# Design review: a minibinder against a UspA family protein

## The starting design and how it sits

The target is a nucleotide-binding universal stress protein of the UspA family, from Actinomycetes, and the binder is a minibinder of 66 residues. Every structure and every verdict on binding here comes from a computed model of the interface, with nothing measured.

Target sequence: MATRVVVATDGSLESLEAARALPGLLDAAHVEEVLVVAVLSPTAAVPFRDEIGSAGRPSPGPDPTSPSYRQEAESAVAVVAAALEGWAARVRTQVRSGSAAAEIVEAAEEFRGDLIVLASGSKGLTKTVLLGSTALRVQHSAPCSVLVWRPTRT

Starting binder sequence: NKFELTEEAQRVLDLLRKKLKEKKEVEPDEPFYYITETKNGKYRIELFYNKKTGKLFMDVYKLPPQ

Folding the sequences together gives this model.
Amino acid sequence: MATRVVVATDGSLESLEAARALPGLLDAAHVEEVLVVAVLSPTAAVPFRDEIGSAGRPSPGPDPTSPSYRQEAESAVAVVAAALEGWAARVRTQVRSGSAAAEIVEAAEEFRGDLIVLASGSKGLTKTVLLGSTALRVQHSAPCSVLVWRPTRT
Amino acid sequence: NKFELTEEAQRVLDLLRKKLKEKKEVEPDEPFYYITETKNGKYRIELFYNKKTGKLFMDVYKLPPQ
């Protein structure tokens, strides 16, 4: 039996931590392939976060798919993939553009993923950790099981 | 589920499935979970299982190293 895993990153530290938790859940010997996905969000004020990538800080602009944001997304998926390559035998990366949740679900369907891994959105500053809209929508629409990295429990 | 878990994760999932079988539509009062340490850190992994679909929903938290 061979497991196929989709790891989504929005460029945040939390998304990298979500990937780093996988060895505590899955036996690497049964992981066939990991697909690391980033989504450039054309309607967001910040199309992609720059916390883990190394492409340099993108200048604000009207085009969310500019080379600067795409370069940051490509750097981010490479960083996440590198964190997994010592653990998983096969790791691929993909940069998509569109609505984050929809593109993540579509990527999982195309990849025939058995598990989607993502961060909760990193804004839980209270006892109750709120899922960001992307994580909620993925959980609702996913064709497979979902692991969510959450901020620290209190 | 469609994927192979670590032994600890599978043990916790088996306990959760057994509990859900004993209580028809009732969720456990506390999440079923385990704590594990990896080269990347110490984590708490909470498991939630939908027996109708066979899907897992899992929350993971990073714990302090001590």

The binder's third strand lies alongside a strand near the target's C-terminus. Binder L56, M58 and V60 form a ladder of backbone hydrogen bonds with target V146, V148 and R150. Toward one end of this pairing, salt bridges join binder D59 to target R150, binder K62 to target E17, and binder E46 to target R153.

The binder's first two strands and the loop between them cover the target helix that carries R20, A21, P23, G24 and L25. The binder's N-terminal loop extends the interface, with F3 resting among target T3, L26, D114, L115 and S145, E4 lying against target H30, and L5 and T6 meeting target L25.

Each trial changes the best design so far, called the reference, and is judged against it.

## The N-terminal loop beside target H30

Trial 1 makes the change E4Q, and its predicted effect on binding is neutral. Binder E4 lies against target H30, and the glutamine does the same without the negative charge. Elsewhere, binder T38 gains a contact with target G24 and binder Y61 a hydrogen bond to target R150, to no evident advantage. The charge at this position seems to matter little, and the starting design remains the reference.

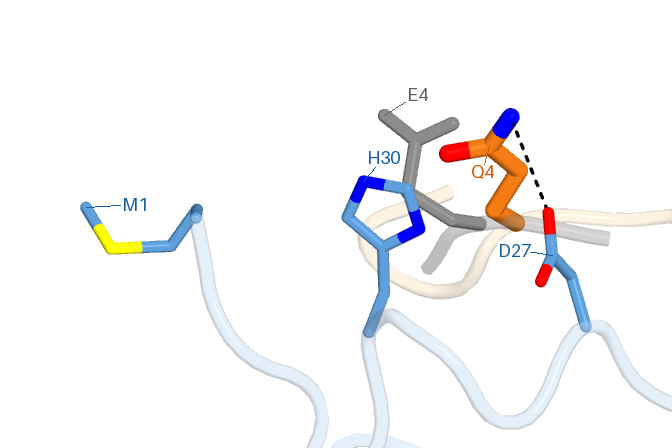
The E4Q change near target M1, D27 and H30, with the old side chain in gray, the new one in orange and target residues in blue. Throughout, dashed lines are the polar contacts of just the one model drawn; the text goes by what most predictions agree on, which may be fewer bonds.

In trial 2, the E4R variant's predicted affinity stays about level with the reference. The arginine keeps the contact with target H30, adds a hydrogen bond to it, and pairs its backbone with that of target D27. Binder K2 also reaches target T3 and D114. New polar bonds may yield little here because they replace bonds to water. The change is not kept.

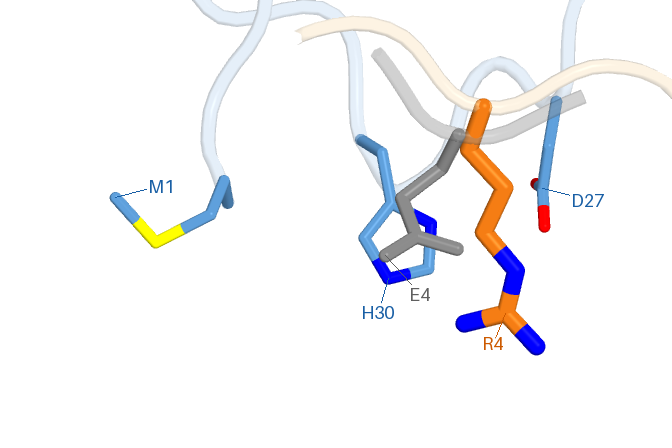
The E4R change, shown with target M1, D27 and H30.

With E4Y, in trial 3, the binder is predicted to bind the target far better. The tyrosine lies against target M1 as well as H30, and its backbone hydrogen bonds to that of target D27. Arginine makes the same backbone bond without benefit, so the likelier source of the gain is the aromatic ring, a broad surface well suited to methionine and histidine side chains. E4Y is carried forward in the new reference.

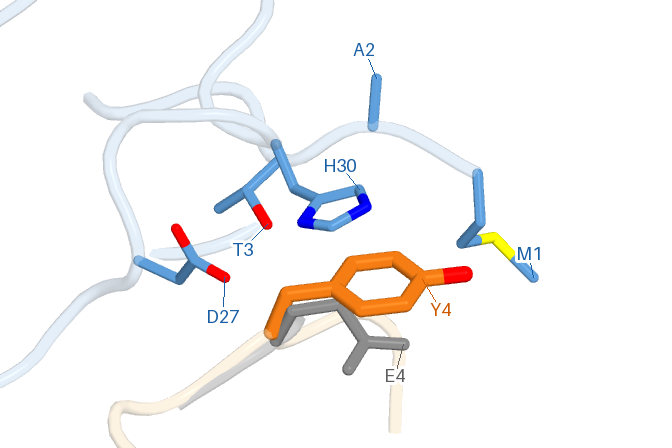
The E4Y change among target M1, A2, T3, D27 and H30.

## The third strand, the first helix and the N-terminal loop

Trial 4 combines K2D, L56A and K62E, and the computed effect is strongly unfavorable for binding. In the reference, binder K2 touches target M1, the backbone of binder L56 bonds to target S145 and V146, and binder K62 forms a salt bridge with target E17 while lying against W149. The variant cannot be placed reliably on the target, so its contacts are unknown. An acid facing target E17 is a plausible cause, but this trial alone cannot separate the changes. None is kept.

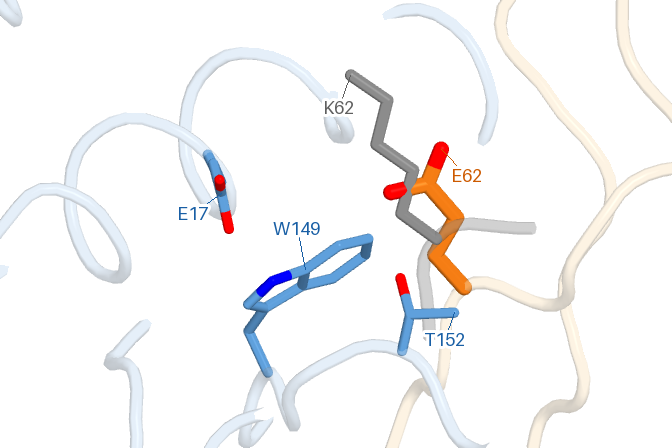
The K62E change from trial 4, with target E17, W149 and T152.

In trial 5, the modelled effect of E8P on binding is neutral. Position 8 lies in the binder's first helix, and neither glutamate nor proline holds a lasting contact with the target. Binder T6 gains a hydrogen bond to the backbone of target G24. Proline is often tolerated near the start of a helix, which may explain the lack of a penalty. The reference keeps E8.

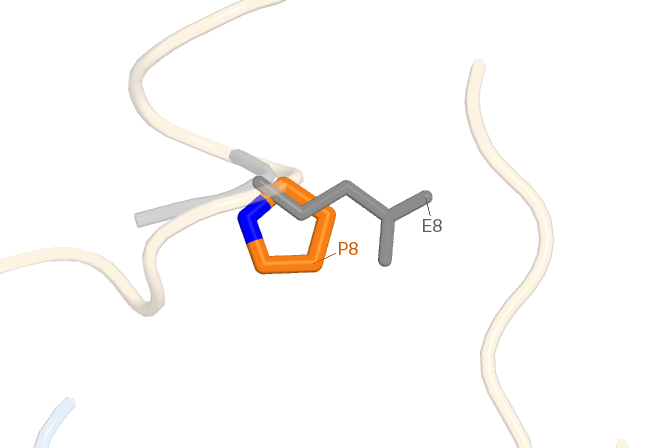
The E8P change, with no target residue near enough to be drawn.

The F57I variant of trial 6 has a predicted affinity below that of the reference. On the binder's third strand, F57 spans target Q139 and V146, whereas isoleucine reaches only Q139. Isoleucine generally suits a strand, so the loss more probably reflects its shorter reach, which gives up the nonpolar contact with the target valine. F57 stays.

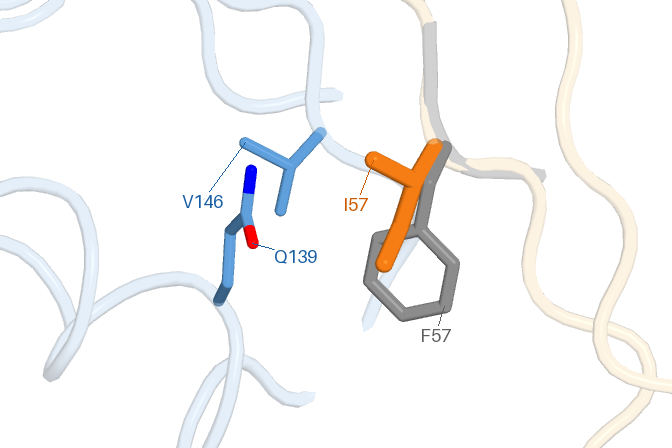
The F57I change beside target Q139 and V146.

If Y4I is made, as in trial 7, the binder is expected to bind worse. Isoleucine still touches target H30 but loses the tyrosine's contact with target M1 and its backbone bond to D27. Further along the loop, binder L5 and T6 lose their hold on target L25, and new contacts from binder T38 to target G24 and binder V60 to target L25 do not compensate. Hydrophobicity alone therefore seems insufficient at position 4, where the ring may also help seat the neighboring loop. Y4 stays.

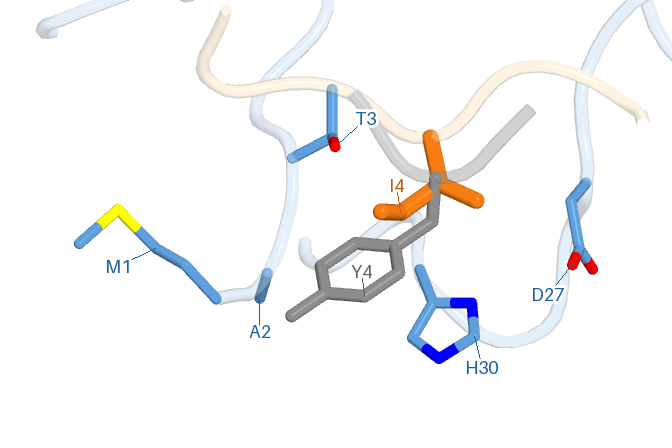
The Y4I change among target M1, A2, T3, D27 and H30.

Trial 8 makes K2D alone, with a computed effect that is neutral for binding. The lysine's contact with target M1 disappears, and the aspartate sits near target D114, another negative charge. A residue this close to the chain's end may be mobile and solvated enough to tolerate that. K2D by itself thus does not account for the loss in trial 4. The reference is unchanged.

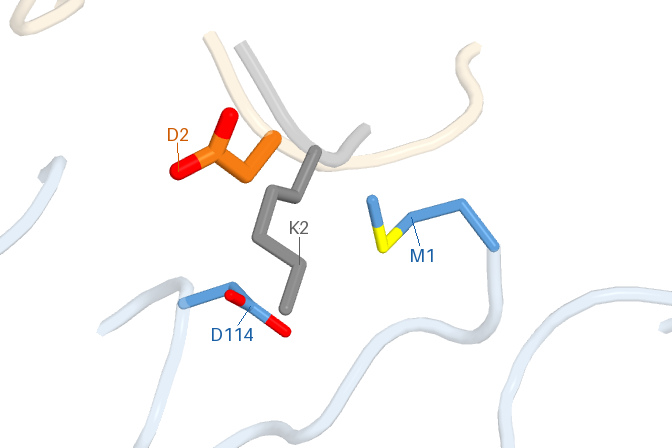
The K2D change, shown with target M1 and D114.

## Around the target helix from E17 to L25

In trial 9, the predicted effect of Y43I on binding is detrimental. From the binder's second strand, Y43 touches both target A21 in the helix and target W149 in the strand, while isoleucine retains only W149. Binder T38 also parts from target P23, binder V60 parts from target A21, and binder N40 loses its hydrogen bond to the backbone of target R20. The large ring appears to fill a space that keeps its neighbors settled on the helix. The change is dropped.

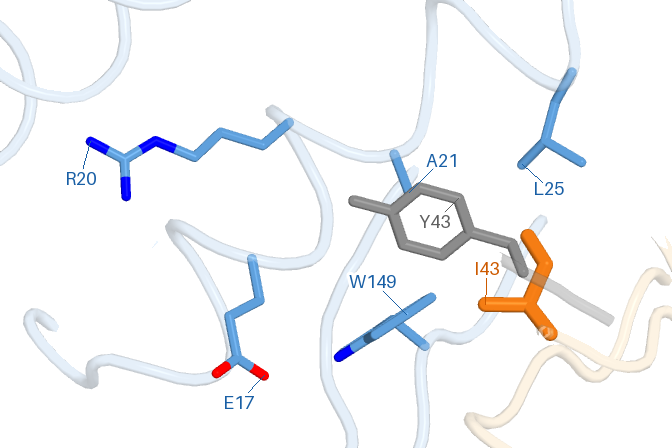
The Y43I change with target E17, R20, A21, L25 and W149.

In trial 10, the K62E variant's modelled affinity sinks far below the reference. The salt bridge from binder K62 to target E17 gives way to a close pair of negative charges. The glutamate still lies against target W149 and gains a backbone hydrogen bond to target T152, while binder F3 loses target D114 and binder V60 loses target A21.

Exchanging attraction for repulsion is the likely cause, and this change alone could account for trial 4. Replacing lysine with an acid is tolerated at binder position 2, but a strand held against the target probably leaves less room for escape. K62 stays.

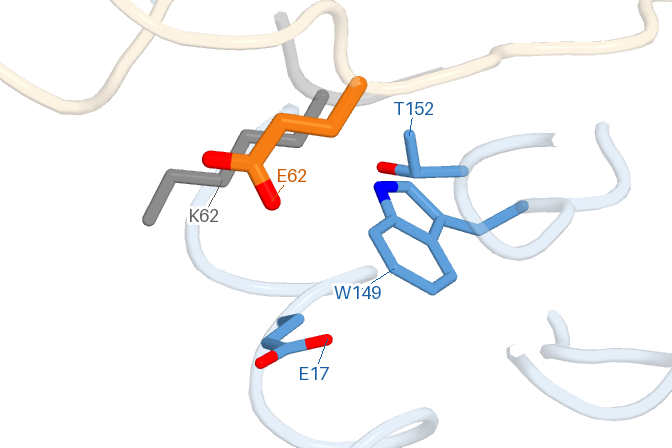
The K62E change from trial 10, beside target E17, W149 and T152.

With T38A, in trial 11, the binder is predicted to bind far worse. T38, on the binder's first strand, rests against target P23, whereas alanine only grazes target G24. Binder N40 loses both its hydrogen bond and its packing with target R20, and binder F3 loses target D114. Threonine's branched side chain favors strand geometry, so it may both cover the proline and position the loop that follows. The reference keeps T38.

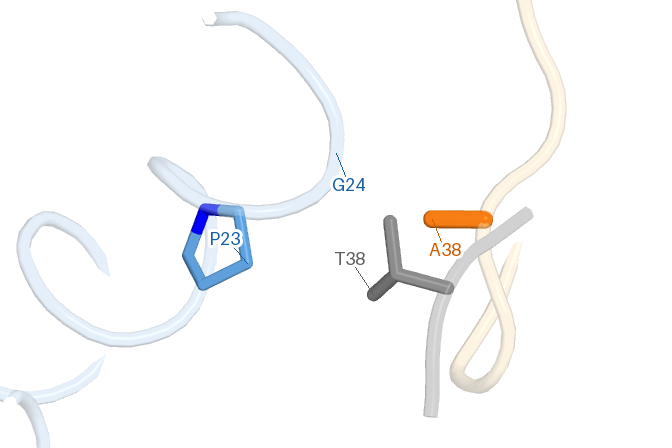
The T38A change next to target P23 and G24.

Trial 12 brings together A9T, Y43F and L56F, and the predicted effect is strongly unfavorable. In the reference, binder A9 in the first helix lightly brushes target L25, binder Y43 meets target A21 and W149, and binder L56 bonds through its backbone to target S145 and V146. The variant has no dependable bound arrangement, so contacts cannot explain the result. Added bulk at positions 9 or 56, or the missing hydroxyl at 43, could each contribute. All three changes are discarded.

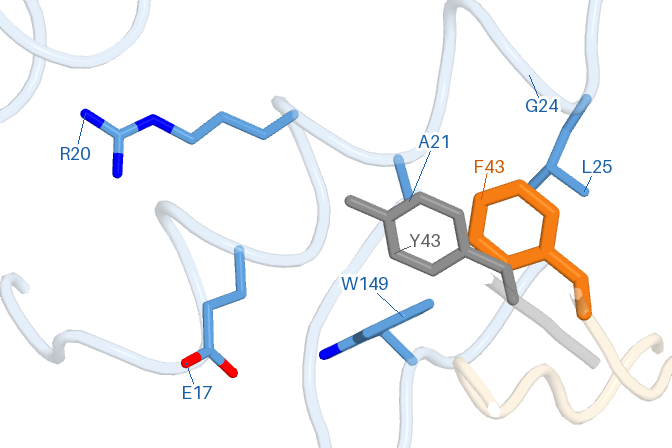
The Y43F change from trial 12, with target E17, R20, A21, G24, L25 and W149.

In trial 13, the computed effect of N40M on binding is detrimental. In the loop after the binder's first strand, methionine keeps the asparagine's contact with target R20, but its side chain cannot donate a hydrogen bond to that residue's backbone. Binder T38 and V60 gain contacts with target G24 and L25, respectively. Meanwhile binder F3 leaves target D114, and target L25 loses its contact with binder L5 and its backbone bond with binder T6. A short polar side chain seems to fit this site better, and N40 stays.

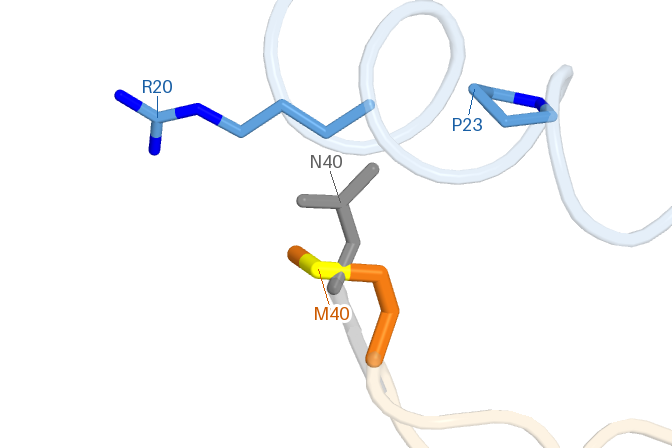
The N40M change near target R20 and P23.

## The strand beside target R150 and the binder's N-terminal end

The D59P variant of trial 14 has a predicted affinity about level with the reference. Binder D59 lies against target R150 and forms a salt bridge with it, while proline only skims target V148 and R150. Binder F57 shifts from target V146 to L131 and V148, binder Y43 gains a hydrogen bond to target E17, and binder V60 loses target A21. Either this salt bridge contributes little or the rearrangement offsets its loss. Proline may fit because the neighboring residues supply the backbone bonds to the target. The change is not kept.

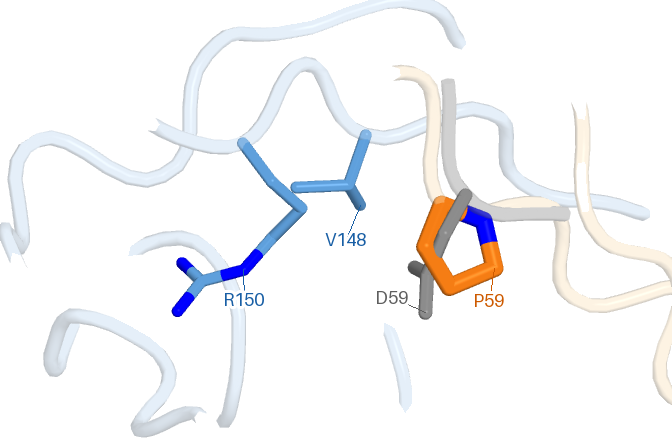
The D59P change beside target V148 and R150.

If K2H, E7K and D59E are made together, as in trial 15, the binder is expected to bind better. Where binder K2 rests on target M1, histidine makes only glancing contact with target M1, A2, T3 and D114. Binder position 7, in the first helix, has no persistent target contact before or after. Binder E59 preserves the packing and salt bridge with target R150 on a longer side chain, and binder F57 gains target V148. These small differences do not clearly explain the gain, and no single change can be credited. All three enter the new reference.

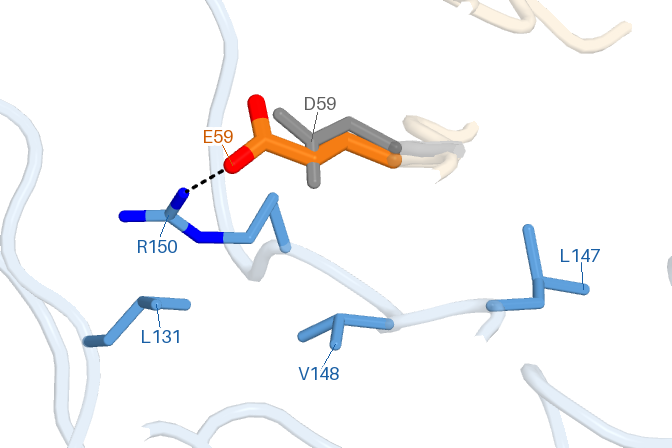
The D59E change from trial 15, with target L131, L147, V148 and R150.

Trial 16 makes F3L, and the modelled effect is favorable for binding. In the reference, binder F3 touches target T3, L26, D114 and S145. Leucine settles against target D114 and L115, and binder Y4 gains a contact with target A2. The smaller side chain covers less of the target but may fit more comfortably, letting the adjacent tyrosine approach the target's N-terminus. F3L is kept.

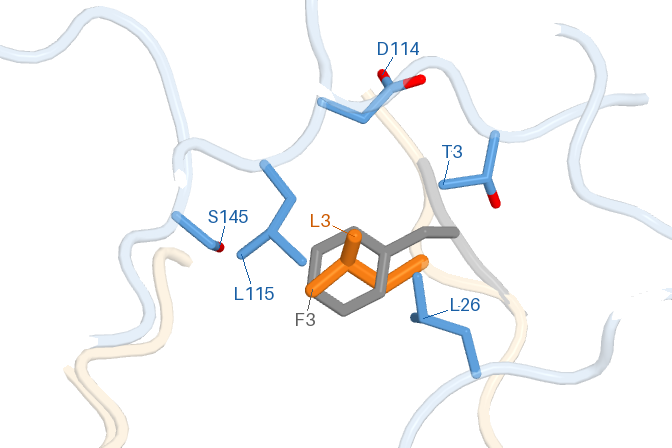
The F3L change among target T3, L26, D114, L115 and S145.

## The whole interface

The best design overall is that of trial 16, carrying K2H, F3L, E4Y, E7K and D59E. It is predicted to bind far better than the starting design, and its interface is modelled with confidence.

Final binder sequence: NHLYLTKEAQRVLDLLRKKLKEKKEVEPDEPFYYITETKNGKYRIELFYNKKTGKLFMEVYKLPPQ

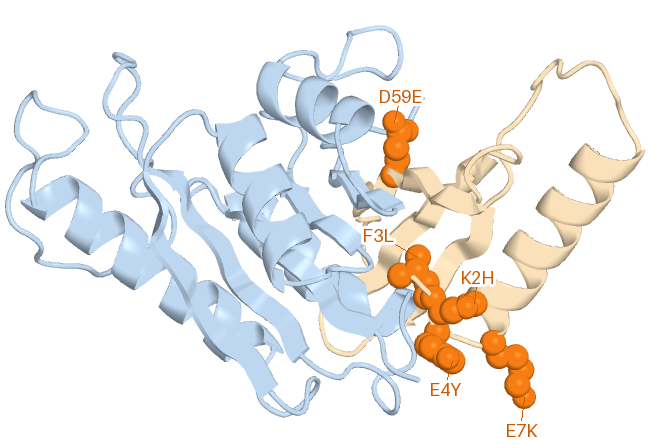
The whole final complex, with the target in pale blue, the binder in pale orange and the side chains that differ from the start as orange spheres.

The predictions favor a binder that pairs its third strand with target V146 to R150, covers the adjacent helix, and lays its N-terminal loop against target M1 and H30. In that loop, they prefer tyrosine at position 4 to the charged, amide and aliphatic side chains tried, and leucine to phenylalanine at position 3. Over the target helix, they favor binder T38 against target P23, the hydrogen-bonding N40 at target R20, and the ring of Y43 on target A21. On the third strand, they favor an aromatic residue at binder position 57 and a positive charge at 62, facing target E17.

Binder positions 2, 8 and 59 look more tolerant, while H2, K7 and E59 are supported only as a set. The predictions weigh most heavily against an acid at position 62, trimming position 38 to alanine, and the combination of A9T, Y43F and L56F. They also disfavor methionine at position 40, and isoleucine in place of the rings at 4, 43 and 57.